# Side-chain swaps in a minibinder against a Kyrpidia YtkA-like protein

A tyrosine, its aromatic ring tipped with a hydroxyl, stood out from a strand at the binding site of the target, a YtkA-like domain-containing protein from Kyrpidia. All structures and outcomes described here came from computational prediction and assessment of the interface, not from measurement.

Target sequence: MQRRWVWTGVSLSVAAGLLAGCGQTAAPSHTDQSQGNPGTSASSTDMTMDSGMNMDQQFDIAFSTDPPGPVKANQPVKLIEKVSKKGTPISGAYIKLEIWKDGDSKHEMVDVVEGPSGTYTVEKTFDKPGLYHVTLHTTALGFHEMPTKNIEVQ

Starting minibinder, 70 residues: QFNFEELEAKYKKLQSPVYDFMEYMYEDLVKIAEEKGMSEEEKDRFINAHMMKVLAGMKREYPDFFALAQ

A model of the two together, with the target as the first chain:
Amino acid sequence: MQRRWVWTGVSLSVAAGLLAGCGQTAAPSHTDQSQGNPGTSASSTDMTMDSGMNMDQQFDIAFSTDPPGPVKANQPVKLIEKVSKKGTPISGAYIKLEIWKDGDSKHEMVDVVEGPSGTYTVEKTFDKPGLYHVTLHTTALGFHEMPTKNIEVQ
Amino acid sequence: QFNFEELEAKYKKLQSPVYDFMEYMYEDLVKIAEEKGMSEEEKDRFINAHMMKVLAGMKREYPDFFALAQ
């Protein structure tokens, strides 16, 4: 397998998104959660109240599909990410979707198209039914956030 | 200072999606820097700034992976 998996939809205005991300101080994202952190609690976010404070400095990521509801194999679906902070849409985010079927060590990297109001989309067709994972790699405001969402494909 | 050769030397042999994503990101940033005509010094700063954010997030999400090459 090549290191670079399938790329779909590349109208990436990456310069704009990267400039927004590059203007931020990224290092502090782990300051309170993991500084001097005993490795045993690394997977836990309950070390201190720092998780709550850091969440107030992070941006929000929402994920949806169009059409909504069950995703059908071999039918195109629009994957939609919305990025905001405290209700304010964030433009220029640098986003990569990492998509794989449950249990598959081969992960697909997918670019998105930036639309209005902090909305980023790509059209995807899933070839096989099953459980899929989508990690929403989002760099904005000096942070890299990567929540994982599940899609059941019928 | 982000060093891709060090990352590659430590982690590529593990054949992990975690490494594969970081390589993908690095290559994408190189392409962007070249498309924008950055000098070598500008390119190094641009890539370092972005990859340090990505690496911080990846280490937070996958701490055990990064411990494998210690």

The binder faced this tyrosine, Tyr94, and the surrounding target surface mainly with its second and third helices. Each step applied one or two swaps to the template, meaning the best design so far, and was judged against it.

## Step 1: D28I

D28I greatly reduced predicted binding, and the template was kept. Asp28, on binder helix 2, had formed a hydrogen bond with target Tyr94 and a salt bridge with target Lys96. Isoleucine can make neither interaction, which probably explains why the variant could not be placed reliably on the target.

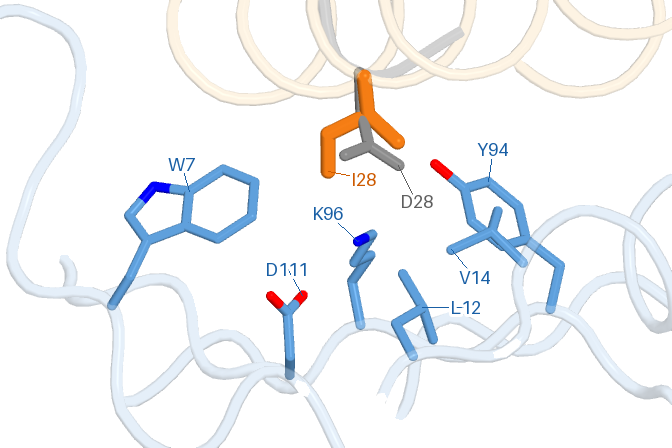
D28I laid onto the earlier pose, with the old side chain in gray, the new one in orange and target residues, including Tyr94 and Lys96, in blue. Throughout, dashed lines are the polar contacts of just the one model drawn; the discussion ignores those that don't recur across predictions.

## Step 2: V54I

V54I improved predicted binding and was carried forward. On binder helix 3, both valine and isoleucine rested against target His144, and the extra carbon may have filled that space better. The binder shifted, giving up the contacts of its Leu29 and Phe46 with target Leu18 and of its Ile32 with target Val14, so these appeared dispensable.

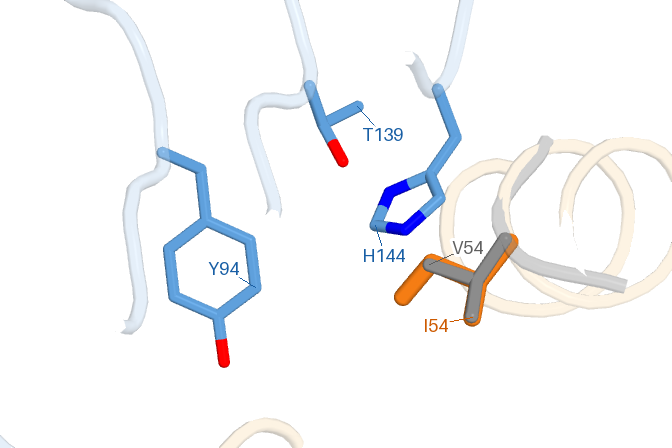
V54I near target Tyr94, Thr139 and His144, with the old binder laid onto the new pose.

## Step 3: Q15S and F65Y

With Q15S and F65Y together, predicted binding was sharply reduced, and neither was retained. Binder Gln15, in a loop, and Phe65, on helix 4, had lacked steady contact with the target, yet the variant had no dependable docked position. The contacts did not explain this, and neither swap could be singled out.

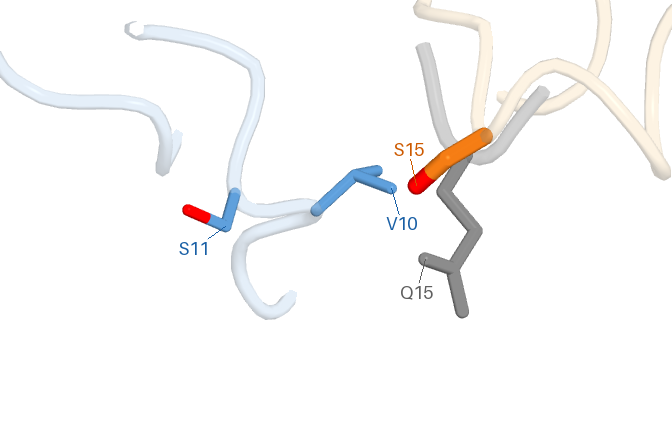
Q15S on the earlier pose, near target Val10 and Ser11.

## Step 4: F21N

F21N left predicted binding much reduced, so the template stood. The ring of Phe21, on binder helix 2, had lain against target Met109 and His137. A polar amide may have been a poor match for that partly nonpolar patch, although the variant's placement was too uncertain to show its contacts.

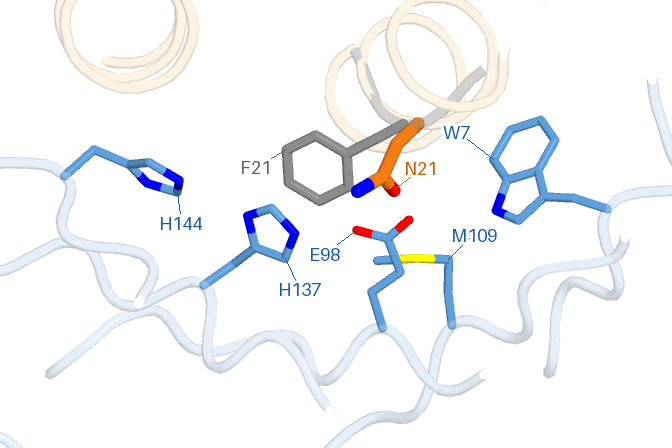
F21N on the earlier pose, near target Glu98, Met109, His137 and His144.

## Step 5: H50V

H50V strongly reduced predicted binding and was dropped. His50, on binder helix 3, had leaned against target Tyr94, whereas the valine variant gave no trustworthy model of the complex. Valine is shorter, has no ring and is less suited to helices, so it may have failed to reach the tyrosine or disturbed the local backbone.

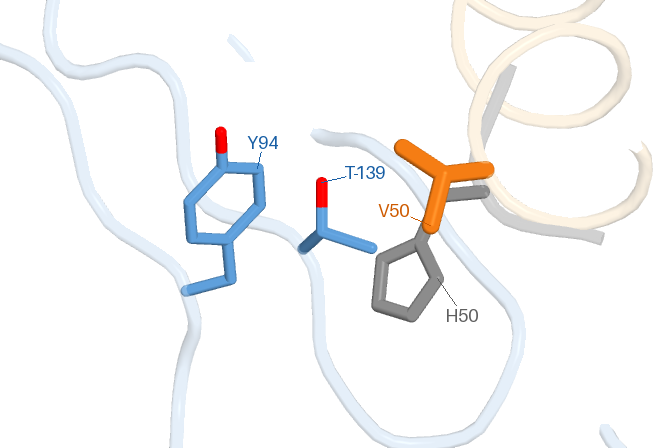
H50V on the earlier pose, beside target Tyr94 and Thr139.

## Step 6: F21A

After F21A, predicted binding was greatly reduced, and the template stayed as it was. The swap removed the binder ring that had touched target Met109 and His137, and no clear arrangement of the complex emerged. Alanine's methyl group apparently offered nothing to offset that loss.

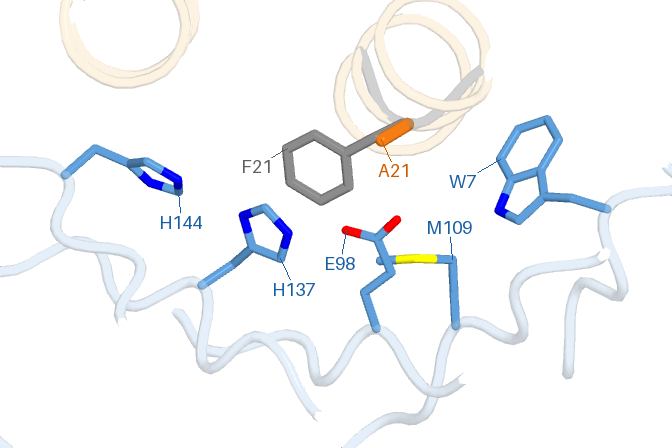
F21A on the earlier pose, with target Trp7, Glu98, Met109, His137 and His144.

## Step 7: I54A

I54A reduced predicted binding by a wide margin, so isoleucine remained. Binder Ile54 had met target His144, but with alanine the binder's position became uncertain. Isoleucine thus ranked above valine and far above alanine, suggesting that this position needed enough hydrophobic bulk to reach the histidine ring.

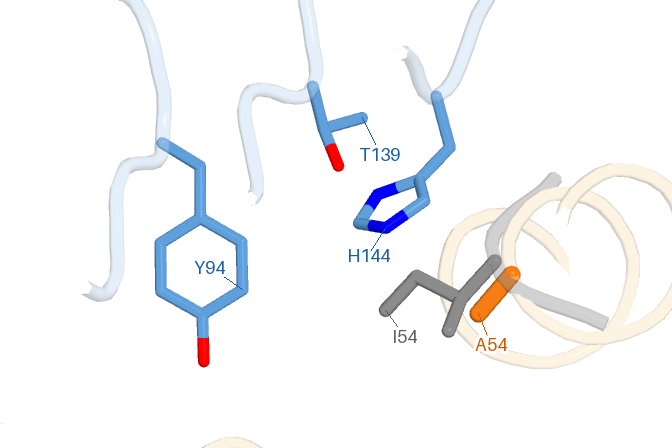
I54A on the earlier pose, near target Tyr94, Thr139 and His144.

## Step 8: E61D

E61D reduced predicted binding and was not kept. Glu61, on binder helix 3, had touched Met146 in a target loop. Aspartate did too, but with the binder in a different pose. Since the charge was the same, the shorter side chain or its weaker preference for helices may have been responsible.

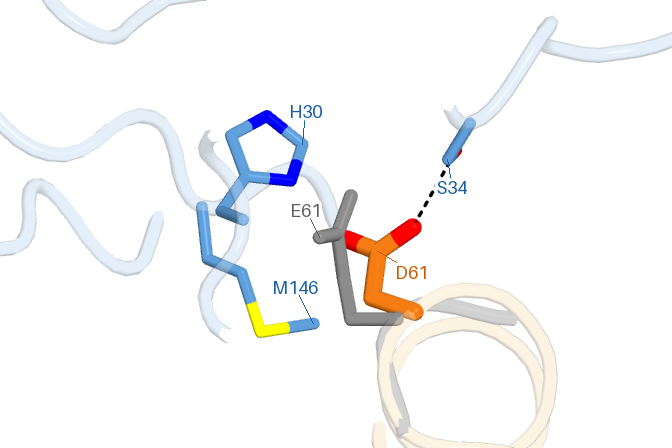
E61D near target His30, Ser34 and Met146, with the old binder laid onto the new pose.

## Step 9: D28S

With D28S, predicted binding was heavily reduced, and the template held. The variant could not be docked with any certainty. Serine can form hydrogen bonds, but it lacks the reach and charge with which binder Asp28 had engaged target Tyr94 and Lys96. Together with D28I, this pointed to a need for the carboxylate.

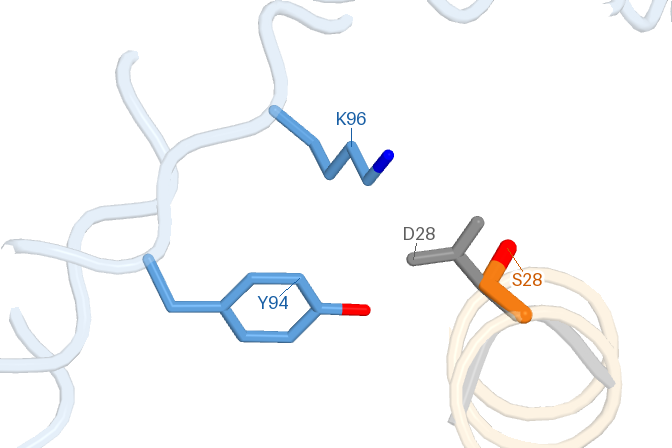
D28S on the earlier pose, beside target Tyr94 and Lys96.

## Step 10: F21A and D64E

Combining F21A with D64E greatly reduced predicted binding, and both were discarded. Binder Phe21 had contacted target Met109 and His137, while Asp64, on binder helix 4, had no steady target partner. The complex was poorly defined, as with F21A alone, so the alanine could account for the result and D64E brought no evident rescue.

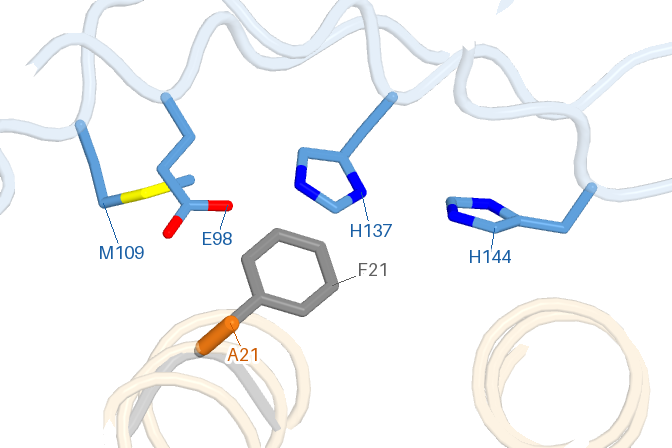
F21A on the earlier pose, near target Glu98, Met109, His137 and His144.

## Step 11: P17Q

P17Q sharply reduced predicted binding, leaving the template in place. Pro17, early in binder helix 2, had sat against His107 in a target loop, and the glutamine variant found no reliable pose. Proline's rigid ring may have both shaped the start of the helix and supplied a compact contact that a flexible amide could not.

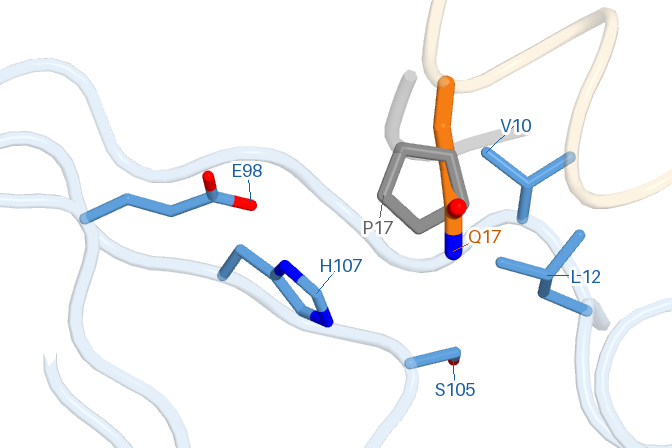
P17Q on the earlier pose, near target Glu98, Ser105 and His107.

## Step 12: F21S

With F21S, predicted binding was improved, and the variant became the template. Binder Ser21 kept the contact with target Met109 but lost that with His137. As the pose shifted, binder Met25 reached target His137, and binder Asp28 nestled against target Tyr94 and Lys96.

A smaller residue may have let helix 2 settle more snugly. Size alone could not be the reason, however, because alanine and asparagine had fared so poorly. Serine's small hydroxyl group may have mattered, though no hydrogen bond from it to the target was seen.

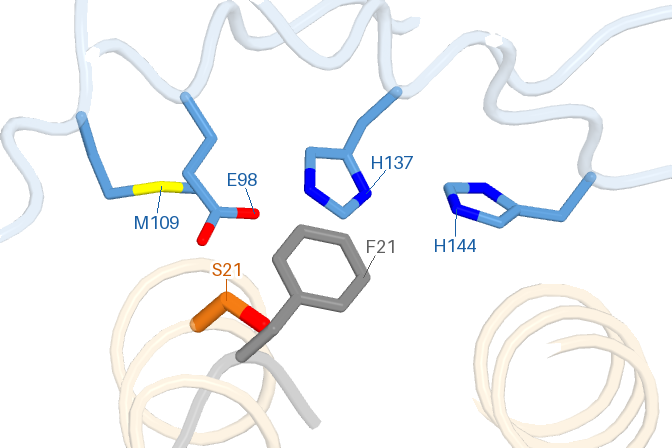
F21S with target Glu98, Met109, His137 and His144.

## Step 13: E35W

E35W left predicted binding greatly reduced and was set aside. Glu35, on binder helix 2, had made no lasting contact with the target, yet the tryptophan variant could not be positioned reliably. The contacts offered no explanation, although replacing a charge with a large aromatic group might have unsettled the binder itself.

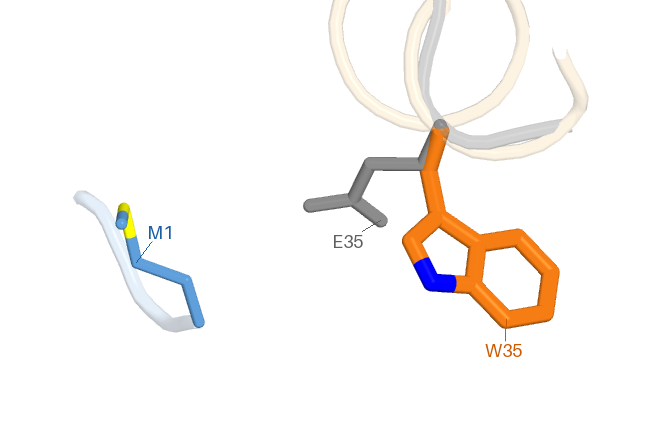
E35W on the earlier pose, near target Met1.

## Step 14: D64F

After D64F, predicted binding was strongly reduced, and the template was retained. Neither aspartate nor phenylalanine at this position on binder helix 4 touched the target consistently, but the binder adopted a different pose. The effect was presumably indirect, perhaps through loss of a favorable negative charge near the start of the helix.

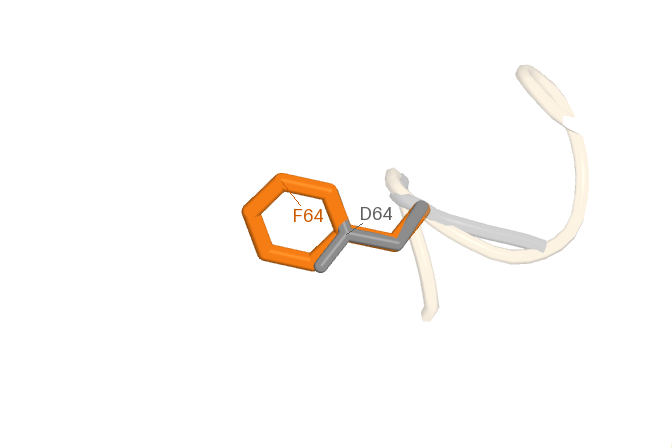
D64F with the old binder laid onto the new pose and no target residue close enough to draw.

## Step 15: E61W

E61W reduced predicted binding severely and was not carried forward. Binder Glu61 had lain against target Met146, while the tryptophan variant gave no well-defined complex. Aromatic rings often pair well with methionine, but the indole may have been too bulky for this spot.

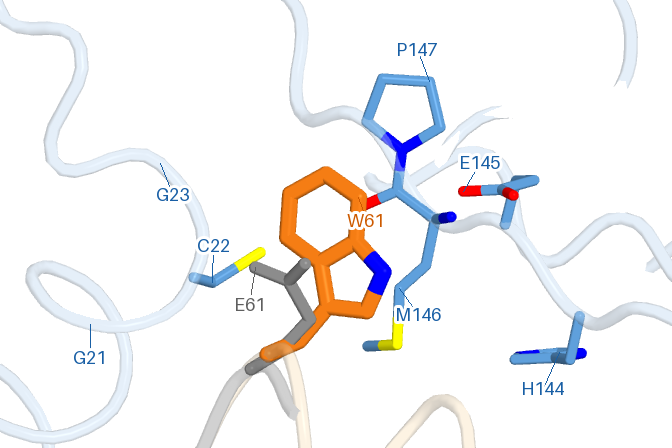
E61W on the earlier pose, near target His144, Glu145, Met146 and Pro147.

## Step 16: K53A and E61T

K53A and E61T together improved predicted binding, and both entered the template. On binder helix 3, Lys53 had touched target Thr139 and Gly142, whereas Ala53 met target Phe143. Binder Thr61 preserved the contact with target Met146, and a shift in pose brought binder Ile54 against target Tyr94.

Exchanging long, charged side chains for compact, neutral ones may have suited these largely nonpolar partners. Neither swap was tested alone, so the gain belonged to the pair.

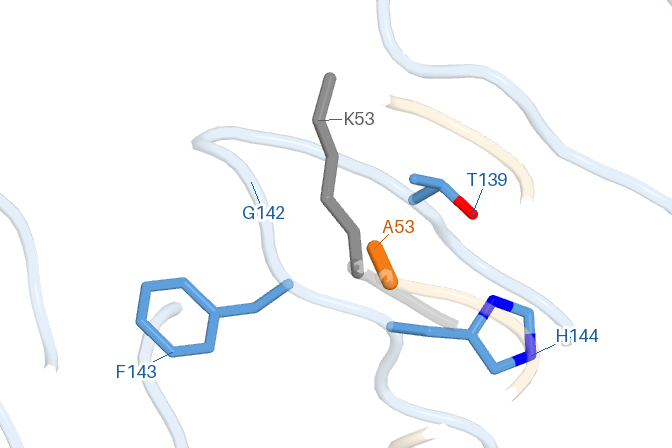
K53A with target Thr139, Gly142, Phe143 and His144.

## Step 17: Q15D and E23K

With Q15D and E23K, predicted binding was essentially unchanged, and the template stayed. Binder positions 15, in a loop, and 23, on helix 2, had no steady target contact before or after. Although the pose differed, the paired changes in charge were tolerated, plausibly because neither residue engaged the target.

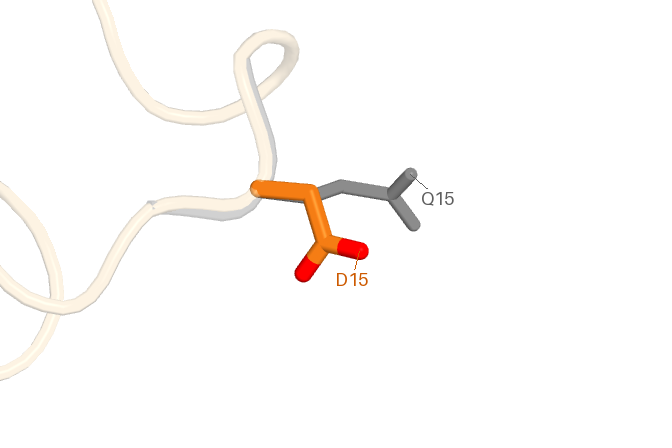
Q15D with the old binder laid onto the new pose and no target residue within drawing range.

## Step 18: S21N

S21N greatly reduced predicted binding, so serine was kept. Binder Asn21 still touched target Met109 and added a hydrogen bond to target Glu98, but the binder lay in a different pose. Asparagine had now fared poorly in two templates, and its hydrogen bond apparently did not repay the cost of accommodating the amide.

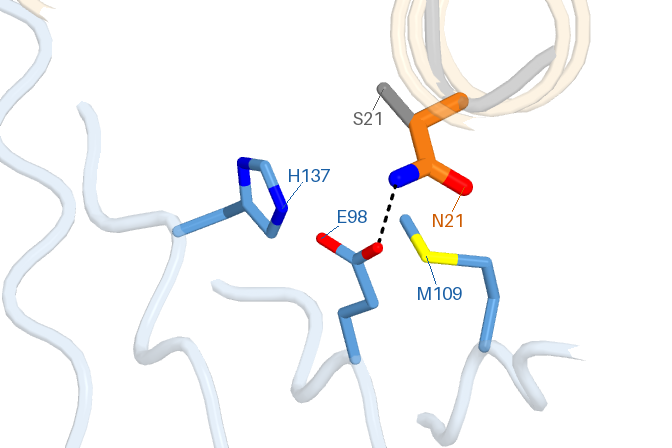
S21N near target Glu98, Met109 and His137, with the old binder laid onto the new pose.

## The best design

The template from step 16 ranked highest, carrying F21S, K53A, V54I and E61T. Its predicted binding was greatly improved over the starting design, and its interface was modelled with confidence.

Final sequence: QFNFEELEAKYKKLQSPVYDSMEYMYEDLVKIAEEKGMSEEEKDRFINAHMMAILAGMKRTYPDFFALAQ

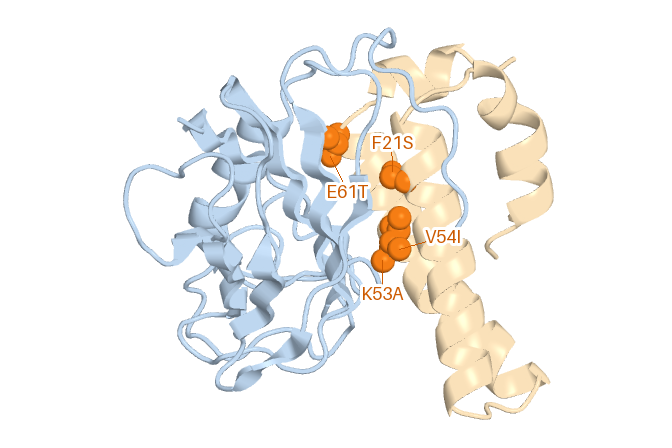
The whole final complex, with the target in pale blue, the binder in pale orange and the side chains that differ from the start as orange spheres.

## What the predictions favored

The predictions favored a binder that surrounded target Tyr94 from two helices, using Met25, Asp28, Leu29 and Ile32 on helix 2 and His50 and Ile54 on helix 3. Binder position 28 called for aspartate, which paired with target Lys96 and hydrogen-bonded to the tyrosine. Histidine was preferred over valine at position 50, and isoleucine over smaller hydrophobic residues at 54, where it also met target His144.

Toward the start of helix 2, the models favored proline at binder position 17, against target Trp7 and His107, and serine at 21, against target Met109. Position 21 followed no simple size rule, with phenylalanine next best and alanine and asparagine far behind. On helix 3, alanine at 53 and threonine at 61 were favored as a compact, neutral pair facing target Phe143 and Met146. Binder Tyr24, Met58, Arg60 and Tyr62 also lined the interface but were never varied.

The predictions argued against removing the binder's carboxylate at 28 or its rings at 17 and 50, shrinking 54, or placing aspartate or tryptophan at 61. They also disfavored the large aromatic residues tried at the acidic positions 35 and 64, so a lack of target contact did not make a position safe to change.